# Mutating a minibinder against a Micrococcaceae protein phosphatase

The target is a protein phosphatase from Micrococcaceae: MNELNQVKDWDIKLNVGYASDRGLKRELNEDSLIAAEPIFAVADGMGGHEAGEVASGICVRTLGESSIIGQHAPQFSAADLEELLRTADEQIRAETGGRAGTTLSGVVLVEESGMPYWLFFNVGDSRTYRLSQGRFGQISVDHSEVQELVDRGHITAAQAAGHPRRHVITRALGTGDDSEADYWLMPVEAGDRILICSDGLSTEVPEERIYALLGSVTDPQQAADALVQETLRCGARDNVTVVVVDAHGVDGDADLHTTAPRSNGAHDAEDSTLPGSDGNSTGTAVTEKEPR

The starting binder is: RRRRRLPFILEFPRREDDDDDDDDDDGRVRLVLDLRELRSMDEVYRLVSDTIREARRRTDLSREELEELFFHLLDVISSWFERFIARR

Folding the sequences together gives this model.
């Protein structure tokens, strides 16, 4: 057994895909994303007169300025992440005067006591899901009025999906209101697929269809593209943004090998995150929201 | 709104004998540890000990694997308690 204390288990490698689209009804794309190992996240901006794109852009820019960018499973705690998120909250508020804000949902690949972990985080109603071993489910819990009603037992989850106030969020970064994040810590398993998305995906595409696409499309970039295309097919009433992160183990699996055991995208997430000098919010150097 | 979530999540292959098979109908054992209620290192130790007892009951981990898991969890959760939870 590769015991828990024998970890070179962080020879987990990541492969990443992402896509973002304004959708069919909105004039602007106010979503932003970061897909720059070890940080992967989606921010869904809100605010009038284009301020939402500024808020989400500042958020991902602040994450992208962290000293851990480019490190593989750094020692980076929930307290460190909380400080980074607080910095983002303060920057958004300073630049927008509190008139705009953003959600933020995502994951950081970290090392805890010699082993790789997913450190998930969430503010607002963007979402993070995990597909592992044929099991698919939301890791994050929405910060929304309807989620609070579900938590208190006043309505069921099914009733929340159709509720008149289903889009009302209860936390966000940048507005001066409640910006406290939730956090989850989970050991990384080889074969994990993480989906991070704005609500443009989850409101248009049924969860079982998301599961089917994630399970059938092996390449994470093709999976991200397929999810955005499915959203567009369903009407895309809002901006849609996704990040798909695959963890590949080299334990045992390295012996099977395949052709390219080292140059997969896990070490160089940048080359999958920097296809564009186009100003789309695609990675470490750029927090722009304009998708085209 | 002051109540942050901070679960620590573990998953294991299910034990073949089915002592709790009805509760583990999805082929994996999932243990969710709620860290936000920790108030002391005694509570950390109790949480880790209870988790190991539950893992022994529901999984095929060997005694050596359970001991290694215990020390690993104690290390990780103690670090989070001291650096994050207790400082709040």

All structures and binding outcomes here are computed predictions, with no experimental measurements behind them.

## Design 1: R87G/R88M

Q: Binder R87 grazes target A79, and binder R88 forms a salt bridge with target E82. Would R87G/R88M make the binder better?

A: Probably not; it looks worse. Neither new residue holds a steady contact. Losing the charge pair may be the cost, though glycine could also fray the helix end. The starting binder remains the template, the best design so far on which each new one is built.

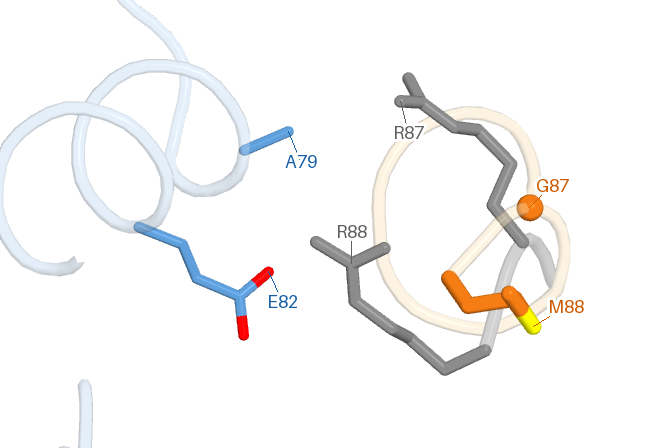
R87G/R88M near target A79 and E82, with old side chains gray, new ones orange and target residues blue. The close-ups each come from a single predicted structure, whose polar contacts are dashed; the discussion ignores those that don't recur across predictions.

## Design 2: D25F/R28Y

Q: Binder D25 has no steady contact, while binder R28 lies against target Q133 and R135 and pairs with E189. What is the expected outcome of D25F/R28Y?

A: Probably improved binding. The pose shifts, and both rings rest against target R135. Aromatic faces suit arginine's flat, charged end, which may outweigh the lost salt bridges. Both mutations join the template, their separate contributions unknown.

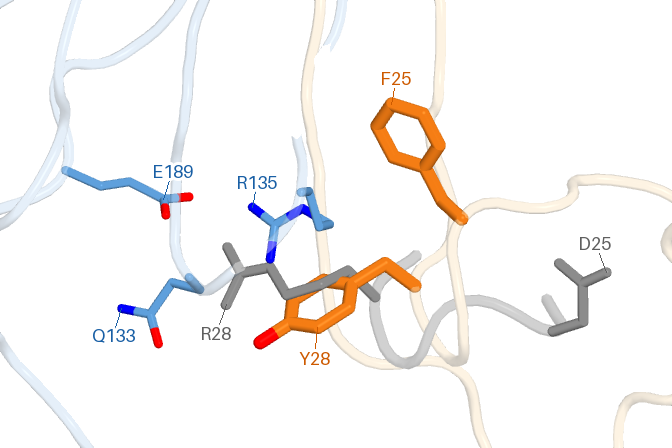
D25F/R28Y with target Q133, R135 and E189.

## Design 3: F8M/F12L/Y28F/R83E

Q: Binder F8 contacts target Y117 and L185, and binder Y28 meets target R135. The binder's F12 has no steady partner, and its R83 brushes target S77 and A79. Should we expect F8M/F12L/Y28F/R83E to leave binding intact, or change it?

A: Leave it intact, by prediction. Binder M8 keeps only target Y117, while binder F28 still meets target R135, suggesting that the ring matters more than the hydroxyl. The template stays.

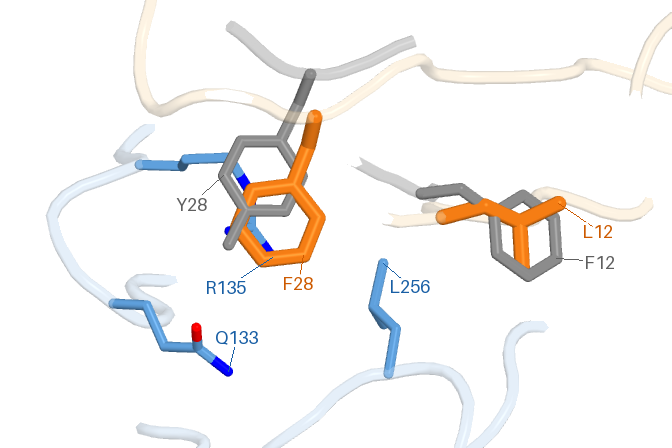
Y28F and F12L with target Q133, R135 and L256.

## Design 4: F8M/D75S

Q: Binder F8 sits against target Y117 and L185, and binder D75 just reaches target S113. Does F8M/D75S improve on the template?

A: No, predicted binding is on a par. Binder S75 hydrogen-bonds to target S113, and binder M8 again keeps only target Y117. The effects may be small or may cancel, and neither mutation is kept.

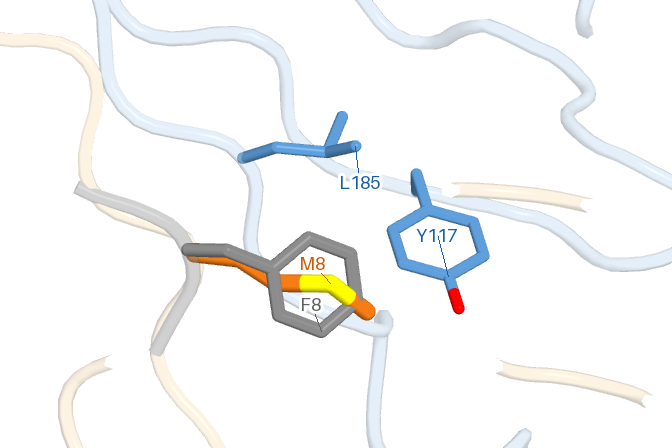
F8M beside target Y117 and L185.

## Design 5: P7Q

Q: Binder P7, in the first strand, leans on target W184 and shares a backbone hydrogen bond with target L185. Is P7Q a gain, a loss or neutral?

A: A predicted gain. Glutamine keeps those contacts and adds hydrogen bonds to target W184 and the backbone of target Y183. Proline lacks a backbone NH, so replacing it probably lets the strands pair more fully. P7Q enters the template.

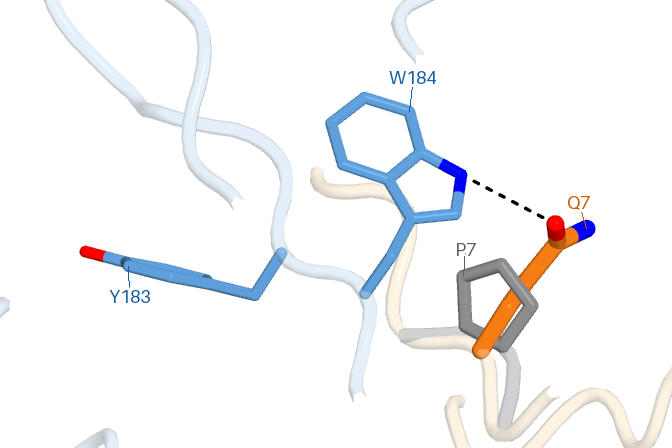
P7Q alongside target Y183 and W184.

## Design 6: Q7K/E11S/V76R/F84Y

Q: Binder Q7 pairs with the target strand, and binder E11 bridges to target R130 and R135. In the binder's second helix, V76 meets target E112, while F84 nestles among target A78, A79, E82 and Y183. Claim: Q7K/E11S/V76R/F84Y beats the template. Agree or disagree?

A: Disagree; it is predicted to bind far worse. The binder cannot be placed reliably, so there are no new contacts to interpret. Lost salt bridges or crowding along the helix are possible causes.

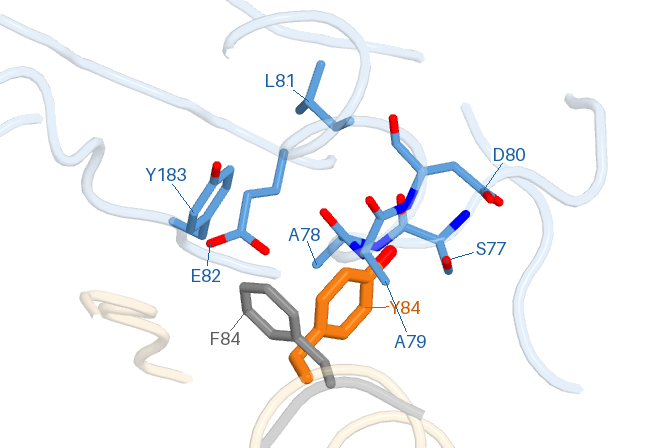
F84Y, laid onto the template's pose, with target S77 through E82 and Y183.

## Design 7: R3G

Q: Binder R3, in the opening loop, hydrogen-bonds through its backbone to target R171. Would R3G make the binder better?

A: Probably not; it looks unchanged. Glycine makes the same backbone bond, so the side chain seems dispensable. The template keeps R3.

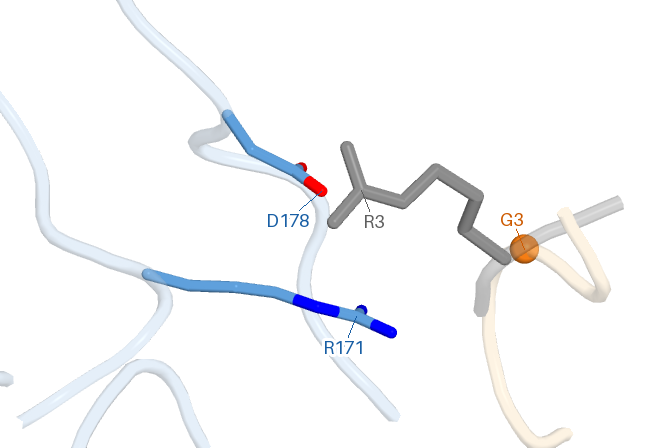
R3G near target R171 and D178.

## Design 8: D75S

Q: In the current template, binder D75 rests against target S113 and hydrogen-bonds to it. What is the expected outcome of D75S alone?

A: Probably unchanged binding. Serine preserves the hydrogen bond, which apparently needs no negative charge. The template stays.

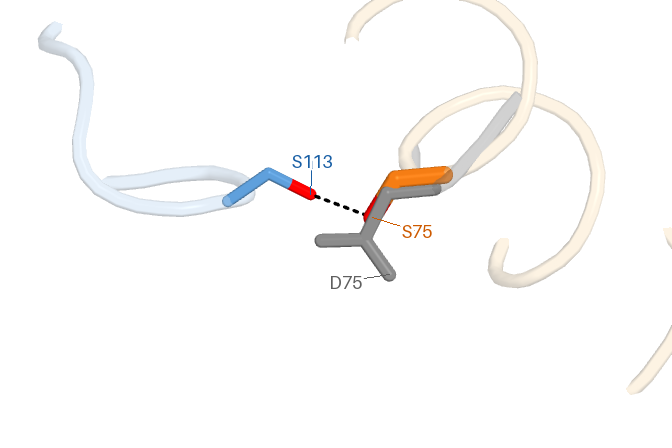
D75S beside target S113.

## Design 9: R5D/I9M/H72F/V76T

Q: Binder R5 forms salt bridges with target D151 and D182, and binder I9 lies on target W184 and M186. Binder H72 hydrogen-bonds to target Y117, and binder V76 contacts target E112. Should we expect R5D/I9M/H72F/V76T to preserve binding, or change it?

A: Change it, probably for the worse. Binder D5 puts a negative charge beside target D182, binder F72 loses the hydrogen bond, and binder T76 leaves target E112. Binder M9 does add target I139. Charge repulsion is a plausible culprit, but this design does not isolate it.

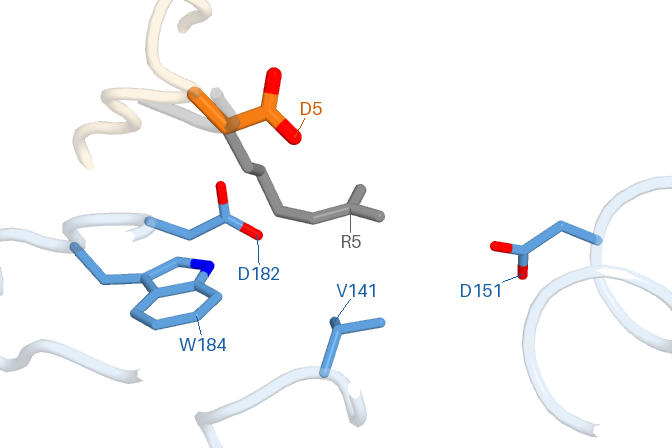
R5D among target V141, D151, D182 and W184.

## Design 10: E11A/H72Y/R83F/R87H

Q: Binder E11 pairs with target R130 and R135, and binder H72 contacts target S113, M115 and Y117. Binder R83 and R87 skim the surface around target A79. Does E11A/H72Y/R83F/R87H improve on the template?

A: No, predicted binding declines sharply. Binder Y72 still bonds to target Y117, and binder F83 and H87 settle against target S77 and A79. However, binder A11 has no salt bridges, and the helix loses some contacts at target E112 and S113. These losses may outweigh the added packing.

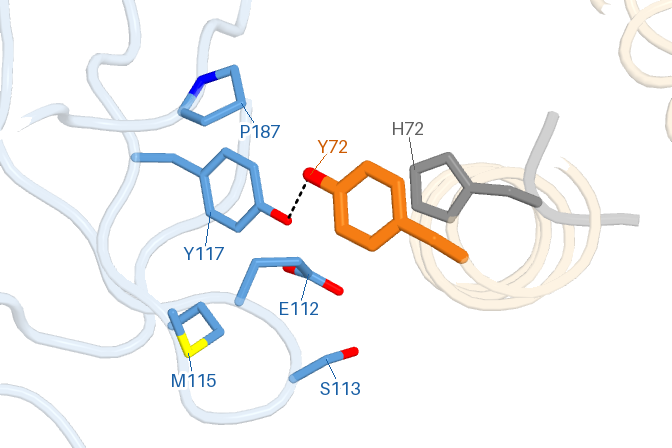
H72Y with target E112, S113, M115, Y117 and P187.

## Design 11: S79R

Q: Binder S79, in the second helix, has no lasting contact with the target. Is S79R a gain, a loss or neutral?

A: Neutral, as modelled. The arginine only brushes target S113, probably too lightly to help, and is not kept.

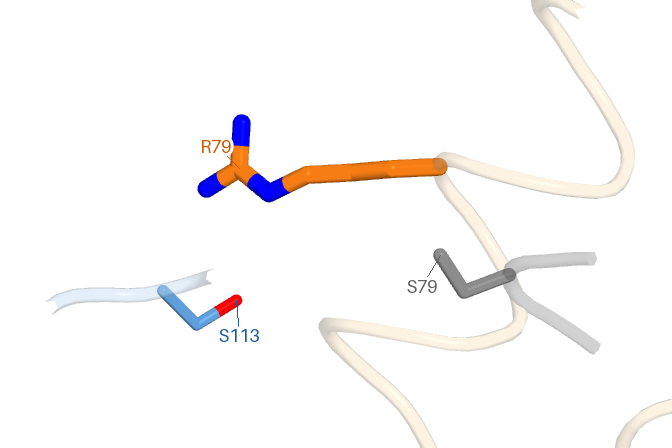
S79R near target S113.

## Design 12: R5P/F25W

Q: Besides its salt bridges, binder R5 contacts target V141 and W184. Binder F25 rests on target R135. Claim: R5P/F25W binds better than the template. Agree or disagree?

A: Disagree; it is expected to bind worse. Binder W25 keeps target R135 and adds F136. Binder P5 retains backbone pairing with target Y183 but gives up the salt bridges and much of the packing, the likelier source of the decline.

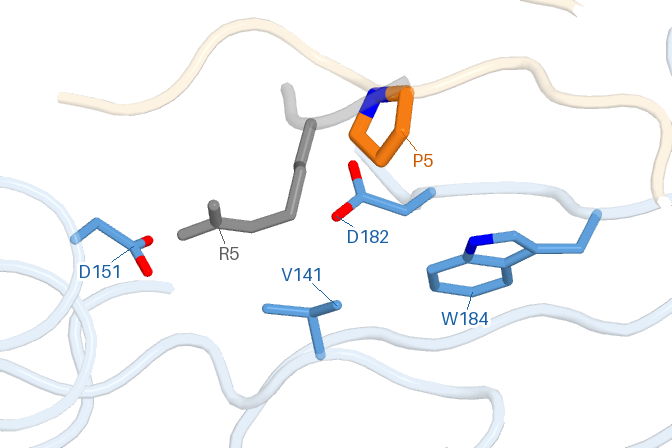
R5P with target V141, D151, D182 and W184.

## Design 13: R5Y/Q7V/Y28Q/R87N

Q: Binder R5 pairs with the target aspartates, binder Q7 and Y28 hydrogen-bond to target W184 and Q133 respectively, and binder R87 grazes target A79. Would R5Y/Q7V/Y28Q/R87N make the binder better?

A: Probably not; it looks worse. Binder Y5 preserves the packing and backbone bonds but not the salt bridges, again hinting that charge matters here. The hydrogen bonds to target W184 and Q133 also vanish, so the blame may be shared.

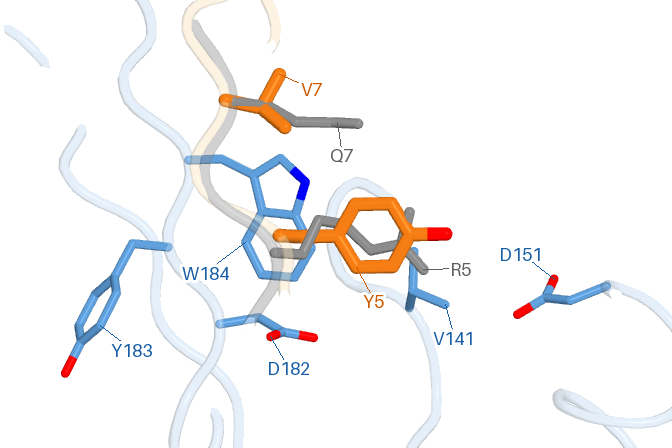
R5Y and Q7V with target V141, D151, D182, Y183 and W184.

## Design 14: F8L

Q: Binder F8 spans target Y117 and L185. What is the expected outcome of F8L?

A: Probably unchanged binding. Leucine keeps target L185, and in the shifted pose binder R2 finds target E148. A smaller hydrophobic side chain seems adequate, though the template keeps F8.

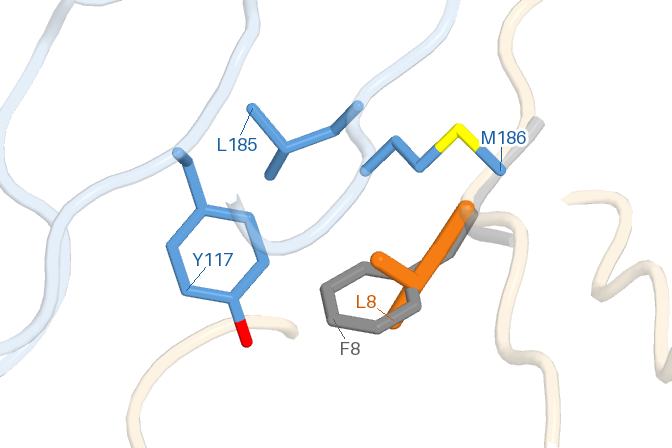
F8L beside target Y117, L185 and M186.

## Design 15: Q7E/F8R/F25D/R83E

Q: Binder Q7 and F8 lie along target W184 and L185, binder F25 covers target R135, and binder R83 skims target S77 and A79. Should we expect Q7E/F8R/F25D/R83E to leave binding intact, or change it?

A: Change it, with a large predicted loss. Binder E7 keeps its bonds and binder R8 pairs with target E112, but that arginine brings charge to a hydrophobic patch. Binder D25 lets go of target R135, and binder E83 approaches the like-charged target D80. R83E is tolerated in design 3, so it is unlikely to be the sole cause.

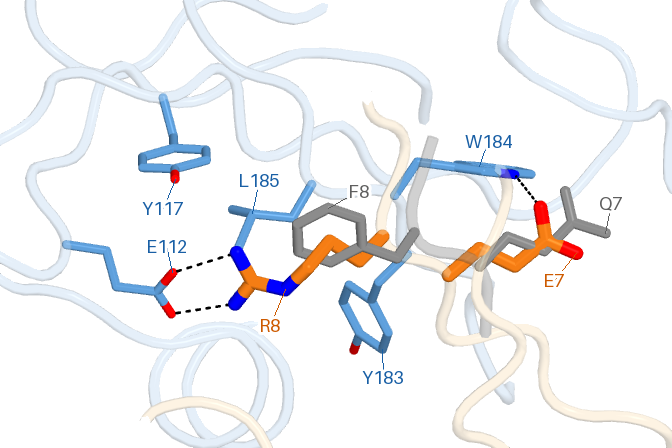
Q7E and F8R with target E112, Y117, Y183, W184 and L185.

## Design 16: L6V/R36G/D75S/S79R

Q: Binder L6 lies against target Y183, binder D75 bonds to target S113, and binder R36 and S79 have no steady partners. Does L6V/R36G/D75S/S79R improve on the template?

A: Yes, predicted binding improves. Binder R79 forms a salt bridge with target E112 and, like binder S75, hydrogen-bonds to target S113. Binder V6 only grazes target Y183, and binder G36 makes no steady contact.

D75S and S79R each look neutral alone. Perhaps removing the aspartate one helical turn away frees the arginine to reach the target, though L6V or R36G could also contribute. All four mutations are kept.

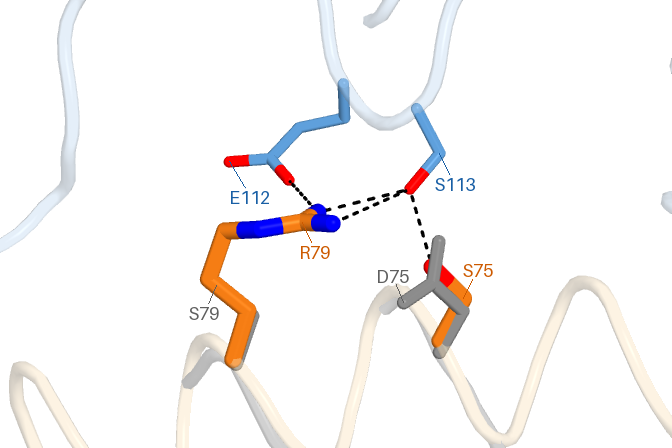
D75S and S79R with target E112 and S113.

## What this target wants

Design 16 is the best overall, with far better predicted binding than the start. It carries L6V/P7Q/D25F/R28Y/R36G/D75S/S79R.

Its sequence is: RRRRRVQFILEFPRREDDDDDDDDFDGYVRLVLDLGELRSMDEVYRLVSDTIREARRRTDLSREELEELFFHLLSVISRWFERFIARR

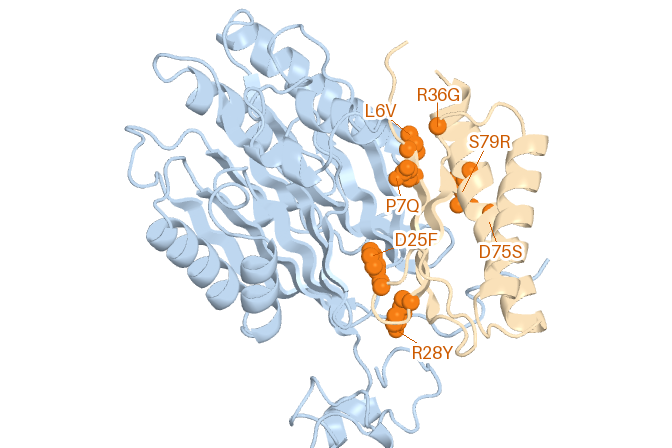
The final complex, with the target pale blue, the binder pale orange and side chains that differ from the start as orange spheres.

The predictions favor a binder strand paired with target Y183 through L185, with glutamine rather than proline at binder position 7 and a hydrophobic residue at 8. They also favor complementary charges flanking it: binder R5 for target D151 and D182, and binder E11 for target R130 and R135. Aromatic rings at binder positions 25 and 28 suit target R135.

On the binder's second helix, the favored design combines a small polar residue at 75 with arginine at 79, facing target E112 and S113. Binder H72 bonds to target Y117, and binder W80 and F84 cover the surface around target A78, although none of these three is tested alone.

The predictions argue against removing the charges at binder positions 5, 11 and 88, or putting charge at 8 and 25. Each of those warnings is an inference from designs with several mutations.